# A nanobody against UPF0235 protein IPM54_15470

The surface this nanobody covered on IPM54_15470, a UPF0235 protein from Polyangiaceae, was a stretch of β-strands and adjoining loops, with serines and charged side chains scattered around a few hydrophobic ones. All structures and outcomes reported here are computational predictions, not experimental measurements.

Target sequence: MSQPPNSLPGEWDRLEVSERAGAVRFSVHVRPRSSRSAIIGVRDGSLDVALTSPPAEGAANDELRKLLARAFEVTRRDVNIIVGLASRSKLIEINGITPALVRELLSKAKR

Starting nanobody: QVQLQESGGGLVQPGGSLRLSCAASGTSFRLPYMGWYRQAPGKERELVASISIDGDTDYAESVEGRFTISRDNVKNTLYLQMNSLKPEDTAMYYCRDFLYDSWGQGTQVTVSS

Predicted complex (target, then binder):
Amino acid sequence: MSQPPNSLPGEWDRLEVSERAGAVRFSVHVRPRSSRSAIIGVRDGSLDVALTSPPAEGAANDELRKLLARAFEVTRRDVNIIVGLASRSKLIEINGITPALVRELLSKAKR
Amino acid sequence: QVQLQESGGGLVQPGGSLRLSCAASGTSFRLPYMGWYRQAPGKERELVASISIDGDTDYAESVEGRFTISRDNVKNTLYLQMNSLKPEDTAMYYCRDFLYDSWGQGTQVTVSS
């Protein structure tokens, strides 16, 4: 018996999230020079994010940390860019949350 | 689980070339970030090159211009083309997936006359 498609888990279930040692990891793809700082959706298993900063390493990375800290209700020190400091594709590690909480908070942030 | 298997290592003379491959398998076939590390005897494991699923690359200064990282997302395979090899490149080379923090068993590269 099939279920109605309108109740399916949405976009956020497609985010590839790993968990290790009390931290989560996921990838982010940055769209620089956007009109606003916002989480857009999921693209190819990665979190798609718009930032207002140009792609310069420092400014964009600071803006990204602030955006993610707000969305996941953690401090900026909890948000680590572990690979891709100079790239639009970045791997993020956040301590103190779970994959389930990541998806829950993303769902709330889009409201 | 991501499973990684390296191949392509060997003995080569200075100035020679090798191409390393890393086959990835498991529950995720679209890994967002992968890389090659190396560890020489008595030294710490160091990042050699990394590549994102979008093709963004980064290289250690010591290998830039000589090594090229690439990936084939259809075959789920990571590559490292190593040219102009030097004795200092002698090391065990490891494939890594950054998302699940998975490592291969390593493949030995030895550059010697």
């Amino acid at each position: 018996m099939s279920q109605p498609p309108n109740s399916l888990p949405g976009e956020w279930d497609r985010l590839e999230v790993s968990e290790r040692a009390g931290a989560v990891r996921f990838s982010v793809h940055v769209r620089p020079r956007s009109s606003r700082s916002a989480i857009i959706g999921v693209r190819d298993g990665s979190l798609d994010v718009a930032l207002t900063s140009p792609p310069a390493e420092g400014a964009a990375n600071d803006e990204l940390r602030k955006l993610l800290a707000r969305a996941f209700e953690v401090t900026r020190r909890d948000v680590n860019i572990i690979v891709g400091l100079a790239s639009r594709s970045k791997l993020i590690e956040i301590n103190g949350i779970t994959p389930a909480l990541v998806r829950e908070l993303l769902s709330k942030a889009k409201r | 689980q991501v499973q990684l298997q390296e191949s392509g290592g060997g003995l080569v003379q200075p100035g020679g070339s090798l191409r390393l491959s890393c086959a990835a398998s498991g529950t995720s076939f679209r890994l967002p970030y992968m890389g090659w590390y190396r560890q020489a005897p008595g030294k710490e494991r160091e990042l050699v090159a990394s590549i994102s699923i979008d093709g963004d690359t980064d290289y250690a200064e010591s290998v830039e211009g000589r090594f090229t990282i690439s990936r084939d997302n259809v075959k789920n395979t990571l590559y490292l083309q190593m040219n102009s090899l030097k004795p200092e490149d002698t090391a065990m080379y490891y494939c890594r997936d950054f998302l699940y923090d998975s490592w291969g068993q390593g493949t030995q590269v030895t550059v010697s006359s």

Residues are numbered sequentially along each chain, not by an antibody scheme. Every mutation was in the binder, and each mutant was compared with the baseline, the best design up to that point.

## The Trp100 mutant

Tryptophan in place of Tyr100, in CDR3, left the ranking about the same. The indole lay against target Ser18, as the tyrosine had, but lost the hydrogen bond to target Glu16, while binder Phe29 picked up target Gly45. That hydrogen bond seemed dispensable, and the starting design remained the baseline.

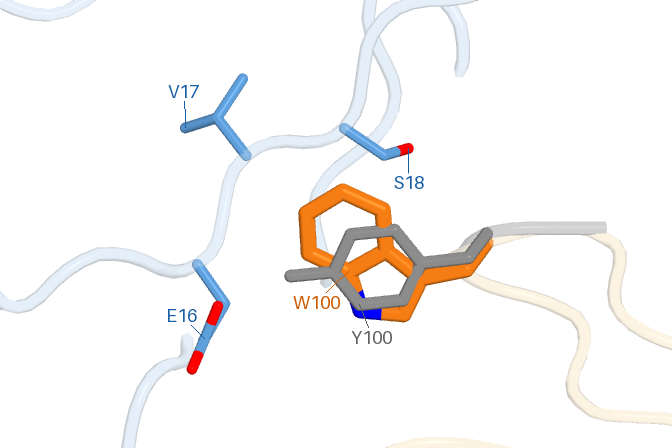
Tryptophan in place of Tyr100 near target Glu16, Val17 and Ser18, with the old side chain gray, the new one orange and the target's residues blue. These views use one predicted model apiece and draw its polar contacts as dashes; the text follows the consensus of the predictions, so the two can differ.

## The Gln52, Tyr99, Ala100 and Tyr101 mutant

Glutamine in place of Ser52 in CDR2, with tyrosine in place of Leu99, alanine in place of Tyr100 and tyrosine in place of Asp101 in CDR3, was strongly disfavored by the calculation. No reliable pose emerged, so the new contacts could not be read. In the baseline, which stood, Ser52 hydrogen-bonded to target Ser89, Leu99 nestled among target Glu16, Ser18, Arg25 and Leu91, and Asp101 formed a salt bridge with target Arg20. Disturbing so many attachments together may have been too much.

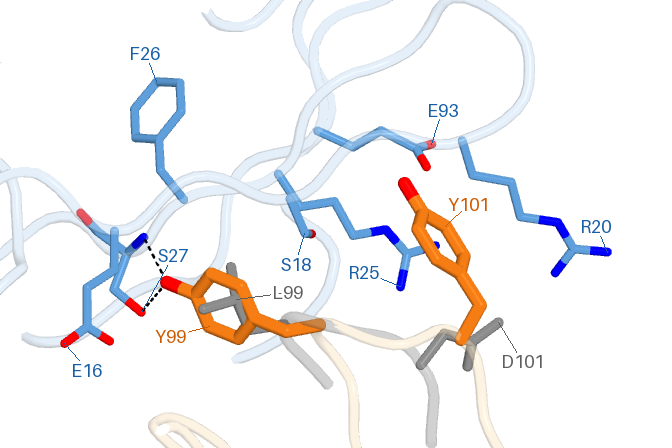
Tyrosine in place of both Leu99 and Asp101, with target Glu16, Ser18, Arg20, Arg25, Phe26 and Ser27.

## The Tyr32 mutant

Tyrosine in place of Pro32, in CDR1, was predicted to boost binding. Proline had rested on target Ser27, whereas the longer aromatic side chain reached target Glu16 and Gly45. Next door, binder Tyr33 exchanged target Gly84 for Leu91, and binder Asp56 stopped packing against target Ser87. The ring's extra reach was a plausible source of the gain, and this mutant became the baseline.

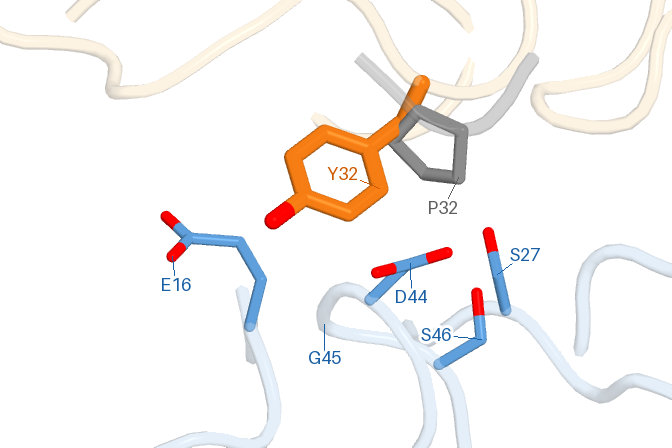
Tyrosine in place of Pro32, with target Glu16, Ser27, Asp44, Gly45 and Ser46.

## The Ser30 and Pro53 mutant

With serine in place of Arg30 in CDR1 and proline in place of Ile53 in CDR2, the design ranked lower. Both old residues had engaged target Asp44, the arginine through a salt bridge. Serine found no stable partner, and proline lay against target Ser89 instead. Binder Leu31 took up target Asp44 and Gly45, but Tyr32 lost its contacts with target Glu16 and Gly45. Either mutation could have unsettled CDR1, and neither was kept.

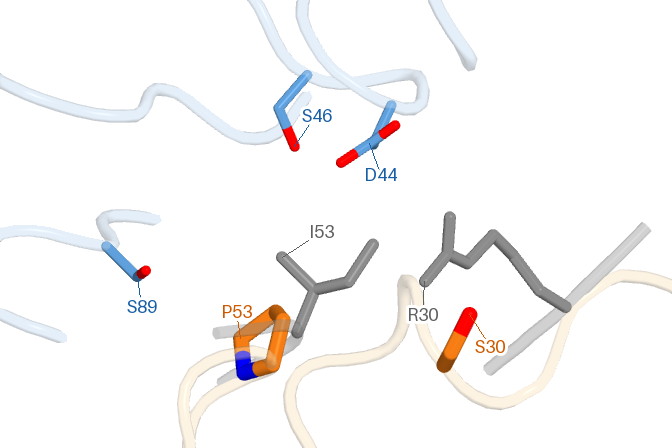
Proline in place of Ile53 and serine in place of Arg30, with target Asp44, Ser46 and Ser89.

## The Val29 and Tyr98 mutant

Valine in place of Phe29 in CDR1, together with tyrosine in place of Phe98 in CDR3, was favored by the calculation. Position 29 had no lasting target contact before or after. Tyr98 preserved the backbone hydrogen bond to target Arg25 and the packing against Val83, but let go of Leu91. Elsewhere, binder Tyr32, Tyr33 and Asp56 gained packing with target Ser27, Gly84 and Ser87, respectively, though Tyr33 lost its bond to the target Ser89 backbone. The mutated residues' own contacts did not explain the improvement. Both mutations were carried forward.

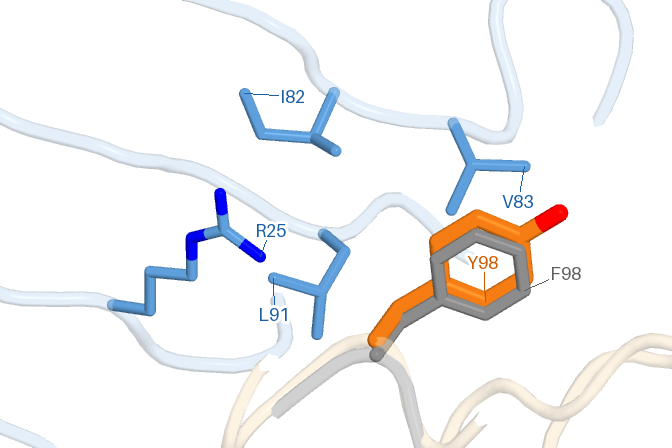
Tyrosine in place of Phe98, with target Arg25, Ile82, Val83 and Leu91.

## The Leu52, Asn54, Trp98 and Phe99 mutant

Leucine in place of Ser52 and asparagine in place of Asp54 in CDR2, with tryptophan in place of Tyr98 and phenylalanine in place of Leu99 in CDR3, ranked higher. Leu52, like the serine by then, only grazed the target. Asp54 had hydrogen-bonded to target His29 and Ser89; the amide of Asn54, both donor and acceptor, bonded to Ser87 and Ser89. Trp98 maintained the contacts with target Arg25 and Val83. Phe99 gave up target Arg25 and added Val17, while retaining Glu16, Phe26, Leu91 and both packing and a backbone bond at Ser18.

Binder Tyr33 also gained hydrogen bonds to target Ser27 and the Lys90 backbone, although Arg30 came off target Asp44 and Tyr32 was left with Glu16 alone. Larger rings may have covered the hydrophobic parts of the strands better, but no single mutation could be credited. All four entered the baseline.

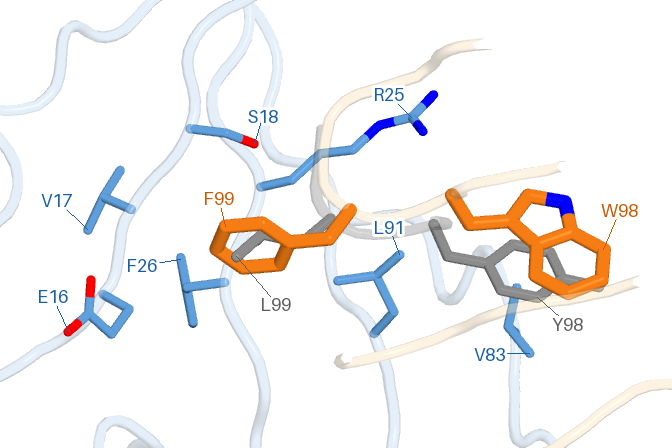
Phenylalanine in place of Leu99 and tryptophan in place of Tyr98, with target Glu16, Val17, Ser18, Arg25, Phe26, Val83 and Leu91.

## The Leu53 mutant

The calculation was essentially indifferent to leucine in place of Ile53, in CDR2. Both isomers merely brushed target Ser27, Ser46 and Ser89, and a hydrogen bond to Ser89 passed from binder Asn54 to Tyr33. So light a contact apparently did not depend on where the side chain branched. Isoleucine stayed.

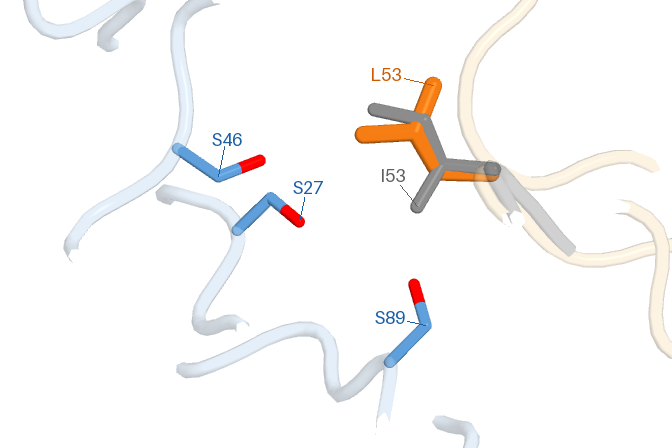
Leucine in place of Ile53, with target Ser27, Ser46 and Ser89.

## The Asn32, Gln33, Gln53 and Trp101 mutant

Asparagine in place of Tyr32 and glutamine in place of Tyr33 in CDR1, glutamine in place of Ile53 in CDR2 and tryptophan in place of Asp101 in CDR3 were together predicted to diminish binding. Asn32 lost target Glu16. Gln33 still hydrogen-bonded to target Ser27 and touched Val83 and Leu91, but no longer reached Ser89 or Lys90, and binder Asn54 lost both serine bonds.

There were gains too: Gln53 bonded to target Ser46, and Trp101 spread over target Ser18, Glu19, Arg20 and Arg25 and bonded to Glu93. However, it sacrificed the salt bridge that Asp101 by then made with Arg25. The new contacts seemingly could not repay the losses, and the baseline held.

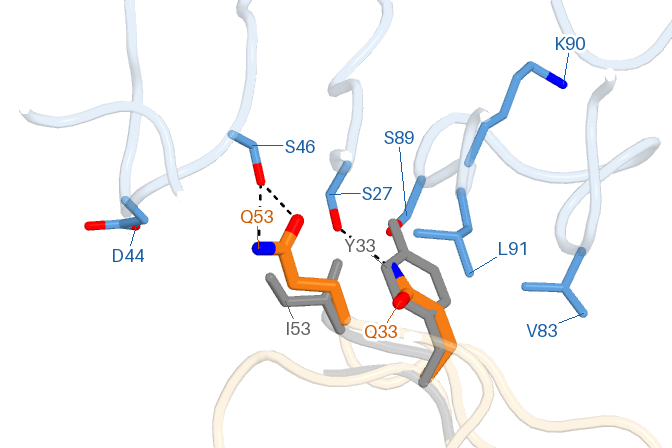
Glutamine in place of both Tyr33 and Ile53, with target Ser27, Asp44, Ser46, Val83, Ser89, Lys90 and Leu91.

## The Ser32 and Gln102 mutant

Serine in place of Tyr32 in CDR1, paired with glutamine in place of Ser102 in CDR3, ranked far lower and was discarded. The short serine lost the ring's packing against target Glu16, while neither residue at 102 held a target contact. That made position 32 the likelier cause, in keeping with the earlier gain from tyrosine alone.

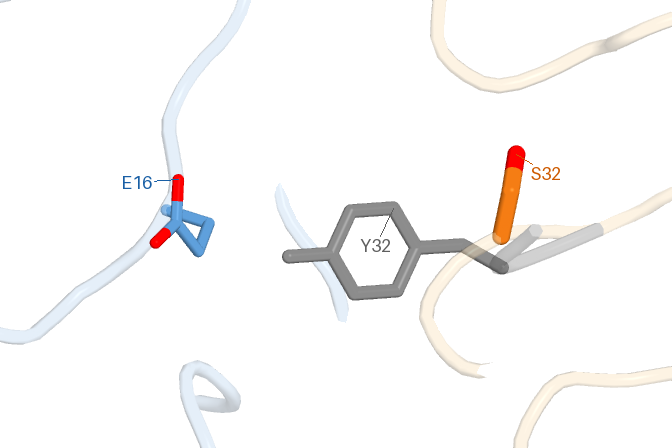
Serine in place of Tyr32, with target Glu16.

## The Trp33, Val52, Trp56 and Trp100 mutant

The calculation strongly disfavored tryptophan in place of Tyr33 in CDR1, combined with valine in place of Leu52 and tryptophan in place of Asp56 in CDR2, and tryptophan in place of Tyr100 in CDR3. Trp33 reproduced most of the tyrosine's contacts but missed the bond to the target Lys90 backbone. Val52 grazed only target Val83, and Trp100 stayed on target Ser18. Trp56 had no stable partner, and both it and binder Asn54 were left without a bond to target Ser87. Losing the polar hold on that loop probably contributed. None of the mutations was retained.

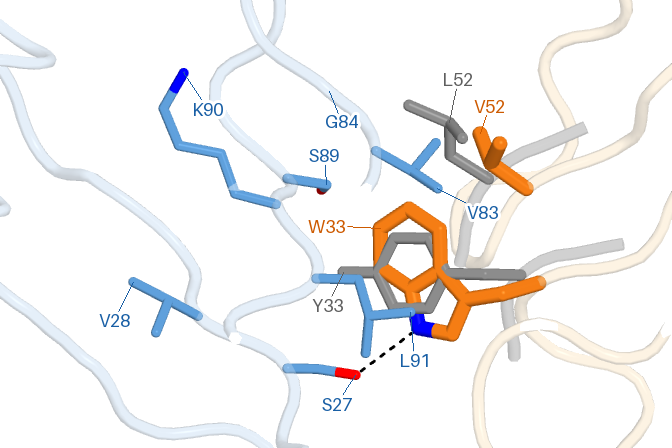
Tryptophan in place of Tyr33 and valine in place of Leu52, with target Ser27, Val83, Gly84, Ser89, Lys90 and Leu91.

## The Tyr30 and His32 mutant

Tyrosine in place of Arg30 and histidine in place of Tyr32, both in CDR1, were predicted to diminish binding sharply. Arg30 had only skimmed target Glu16, and Tyr30 made no persistent contact. His32 kept the packing against Glu16 and even added a hydrogen bond. Binder Tyr33 switched a hydrogen bond from target Ser27 to Ser89, and Asn54 lost its own to Ser89. These modest shifts did not account for so large a drop. The baseline was unchanged.

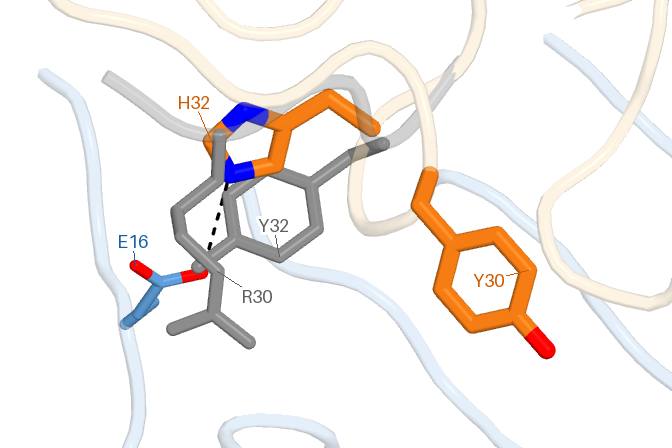
Histidine in place of Tyr32 and tyrosine in place of Arg30, with target Glu16.

## The Gln100 mutant

Glutamine in place of Tyr100, in CDR3, ranked level with the baseline. Packing against target Ser18 dwindled to a light touch on Ser18 and Arg20, and binder Phe99 slipped off target Phe26. Taken with the earlier single tryptophan mutant, this suggested that position 100 was tolerant and needed no ring. Tyrosine remained.

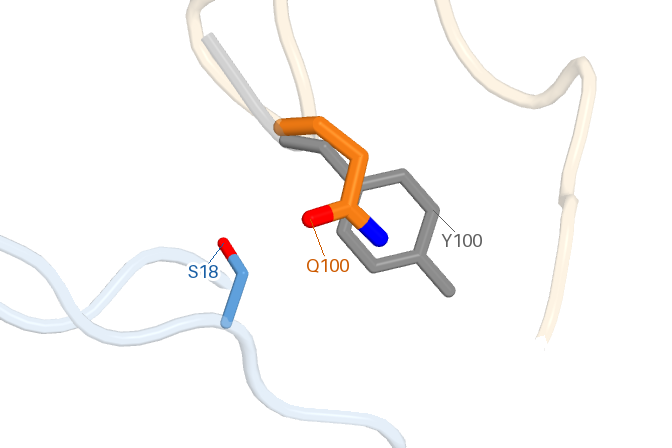
Glutamine in place of Tyr100, with target Ser18.

## The Ala30, Leu32, Arg98 and Asp102 mutant

Alanine in place of Arg30 and leucine in place of Tyr32 in CDR1, with arginine in place of Trp98 and aspartate in place of Ser102 in CDR3, ranked far below the baseline and were dropped. The complex could not be modelled with confidence. The mutations removed the rings lying on target Glu16 and Val83. Arginine at 98 might also have been repelled by target Arg25, which already had binder Arg96 nearby, but that remained conjecture.

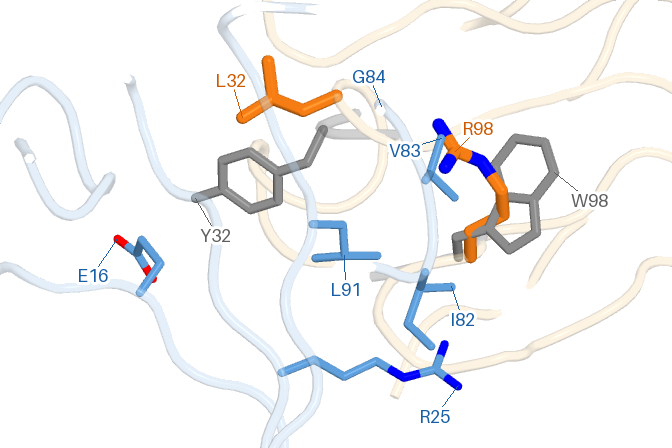
Arginine in place of Trp98 and leucine in place of Tyr32, laid onto the earlier design's pose, with target Glu16, Arg25, Val83 and Leu91.

## The Ile54 and Asn101 mutant

Isoleucine in place of Asn54 in CDR2 and asparagine in place of Asp101 in CDR3 were heavily disfavored by the calculation. Ile54 still lay against target Ser89, but its hydrocarbon side chain could bond to neither that serine nor Ser87. Neutral Asn101 touched target Arg25 and made a backbone hydrogen bond with Arg20, yet could form no salt bridge. Two polar anchors went at once, so their shares could not be separated. Neither mutation was adopted.

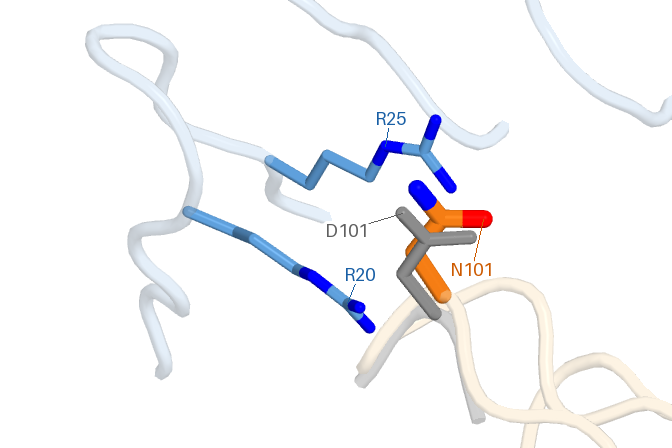
Asparagine in place of Asp101, with target Arg20 and Arg25.

## The Ile33 and Glu56 mutant

A steep fall in predicted binding accompanied isoleucine in place of Tyr33 in CDR1 and glutamate in place of Asp56 in CDR2. Glu56 preserved the hydrogen bond to target Ser87. Ile33 kept only target Val83 and Leu91, losing the packing on Ser27, Ser89 and Lys90 and both hydrogen bonds, and binder Asn54 lost its serine bonds as well. Hydrophobicity alone thus seemed insufficient at 33. The baseline stood.

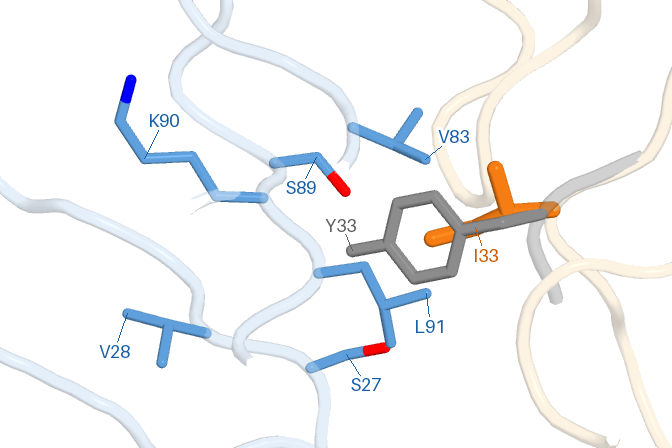
Isoleucine in place of Tyr33, with target Ser27, Val83, Ser89, Lys90 and Leu91.

## The Gln54 mutant

Glutamine in place of Asn54, in CDR2, ranked lower and was not kept. It still rested against target Ser89, but the hydrogen bonds to Ser87 and Ser89 were gone. One extra methylene presumably carried the amide out of position, since the shorter aspartate and asparagine had both found partners here.

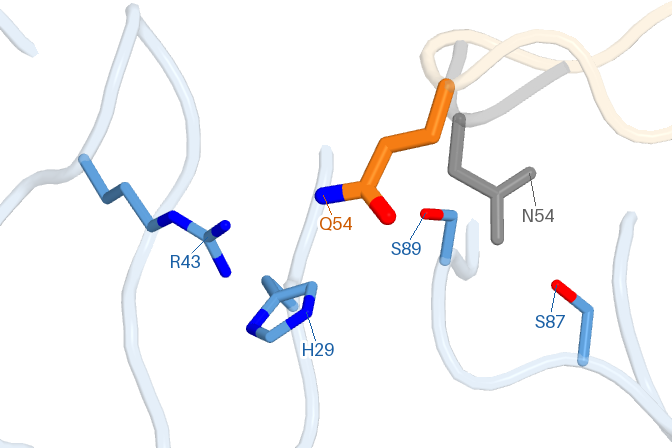
Glutamine in place of Asn54, with target His29, Arg43, Ser87 and Ser89.

## The final design and what the target asks of a binder

The best design carried Val29, Tyr32, Leu52, Asn54, Trp98 and Phe99. It ranked far higher than the starting nanobody, and its interface was predicted with confidence.

Final nanobody: QVQLQESGGGLVQPGGSLRLSCAASGTSVRLYYMGWYRQAPGKERELVASILINGDTDYAESVEGRFTISRDNVKNTLYLQMNSLKPEDTAMYYCRDWFYDSWGQGTQVTVSS

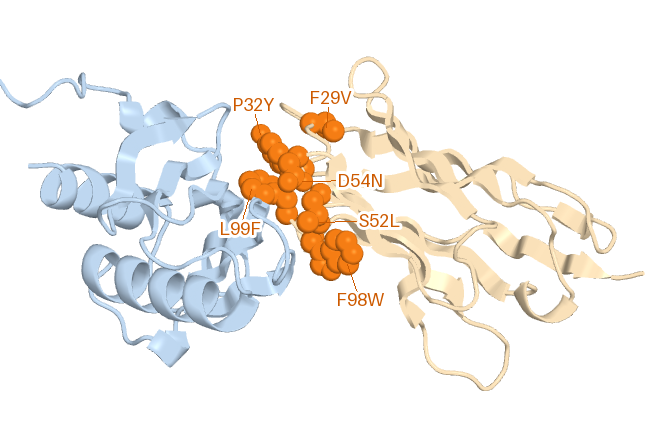
The whole final complex, with the target pale blue, the binder pale orange and the side chains that differ from the start as orange spheres.

The predictions favored aromatic side chains over the target's strands, with short polar ones at the edges. In CDR1, that meant tyrosine at 32 against target Glu16, and tyrosine at 33 spanning target Ser27, Val83, Ser89, Lys90 and Leu91. In CDR3, it meant tryptophan at 98 on target Val83 and phenylalanine at 99 among target Glu16, Val17, Ser18, Phe26 and Leu91, with backbone hydrogen bonds to Arg25 and Ser18, respectively. At the edges, binder Asn54 and Asp56 held target Ser87, Asn54 also held Ser89, and Asp101 paired with target Arg25. Positions 53 and 100 tolerated the single mutations tried but gained nothing from them.

The calculation disfavored designs that replaced either CDR1 tyrosine, put a longer or nonpolar side chain at 54, or removed the charge at 101. Among those liabilities, only glutamine at 54 was tested alone, so the others remain inferences from combined mutations.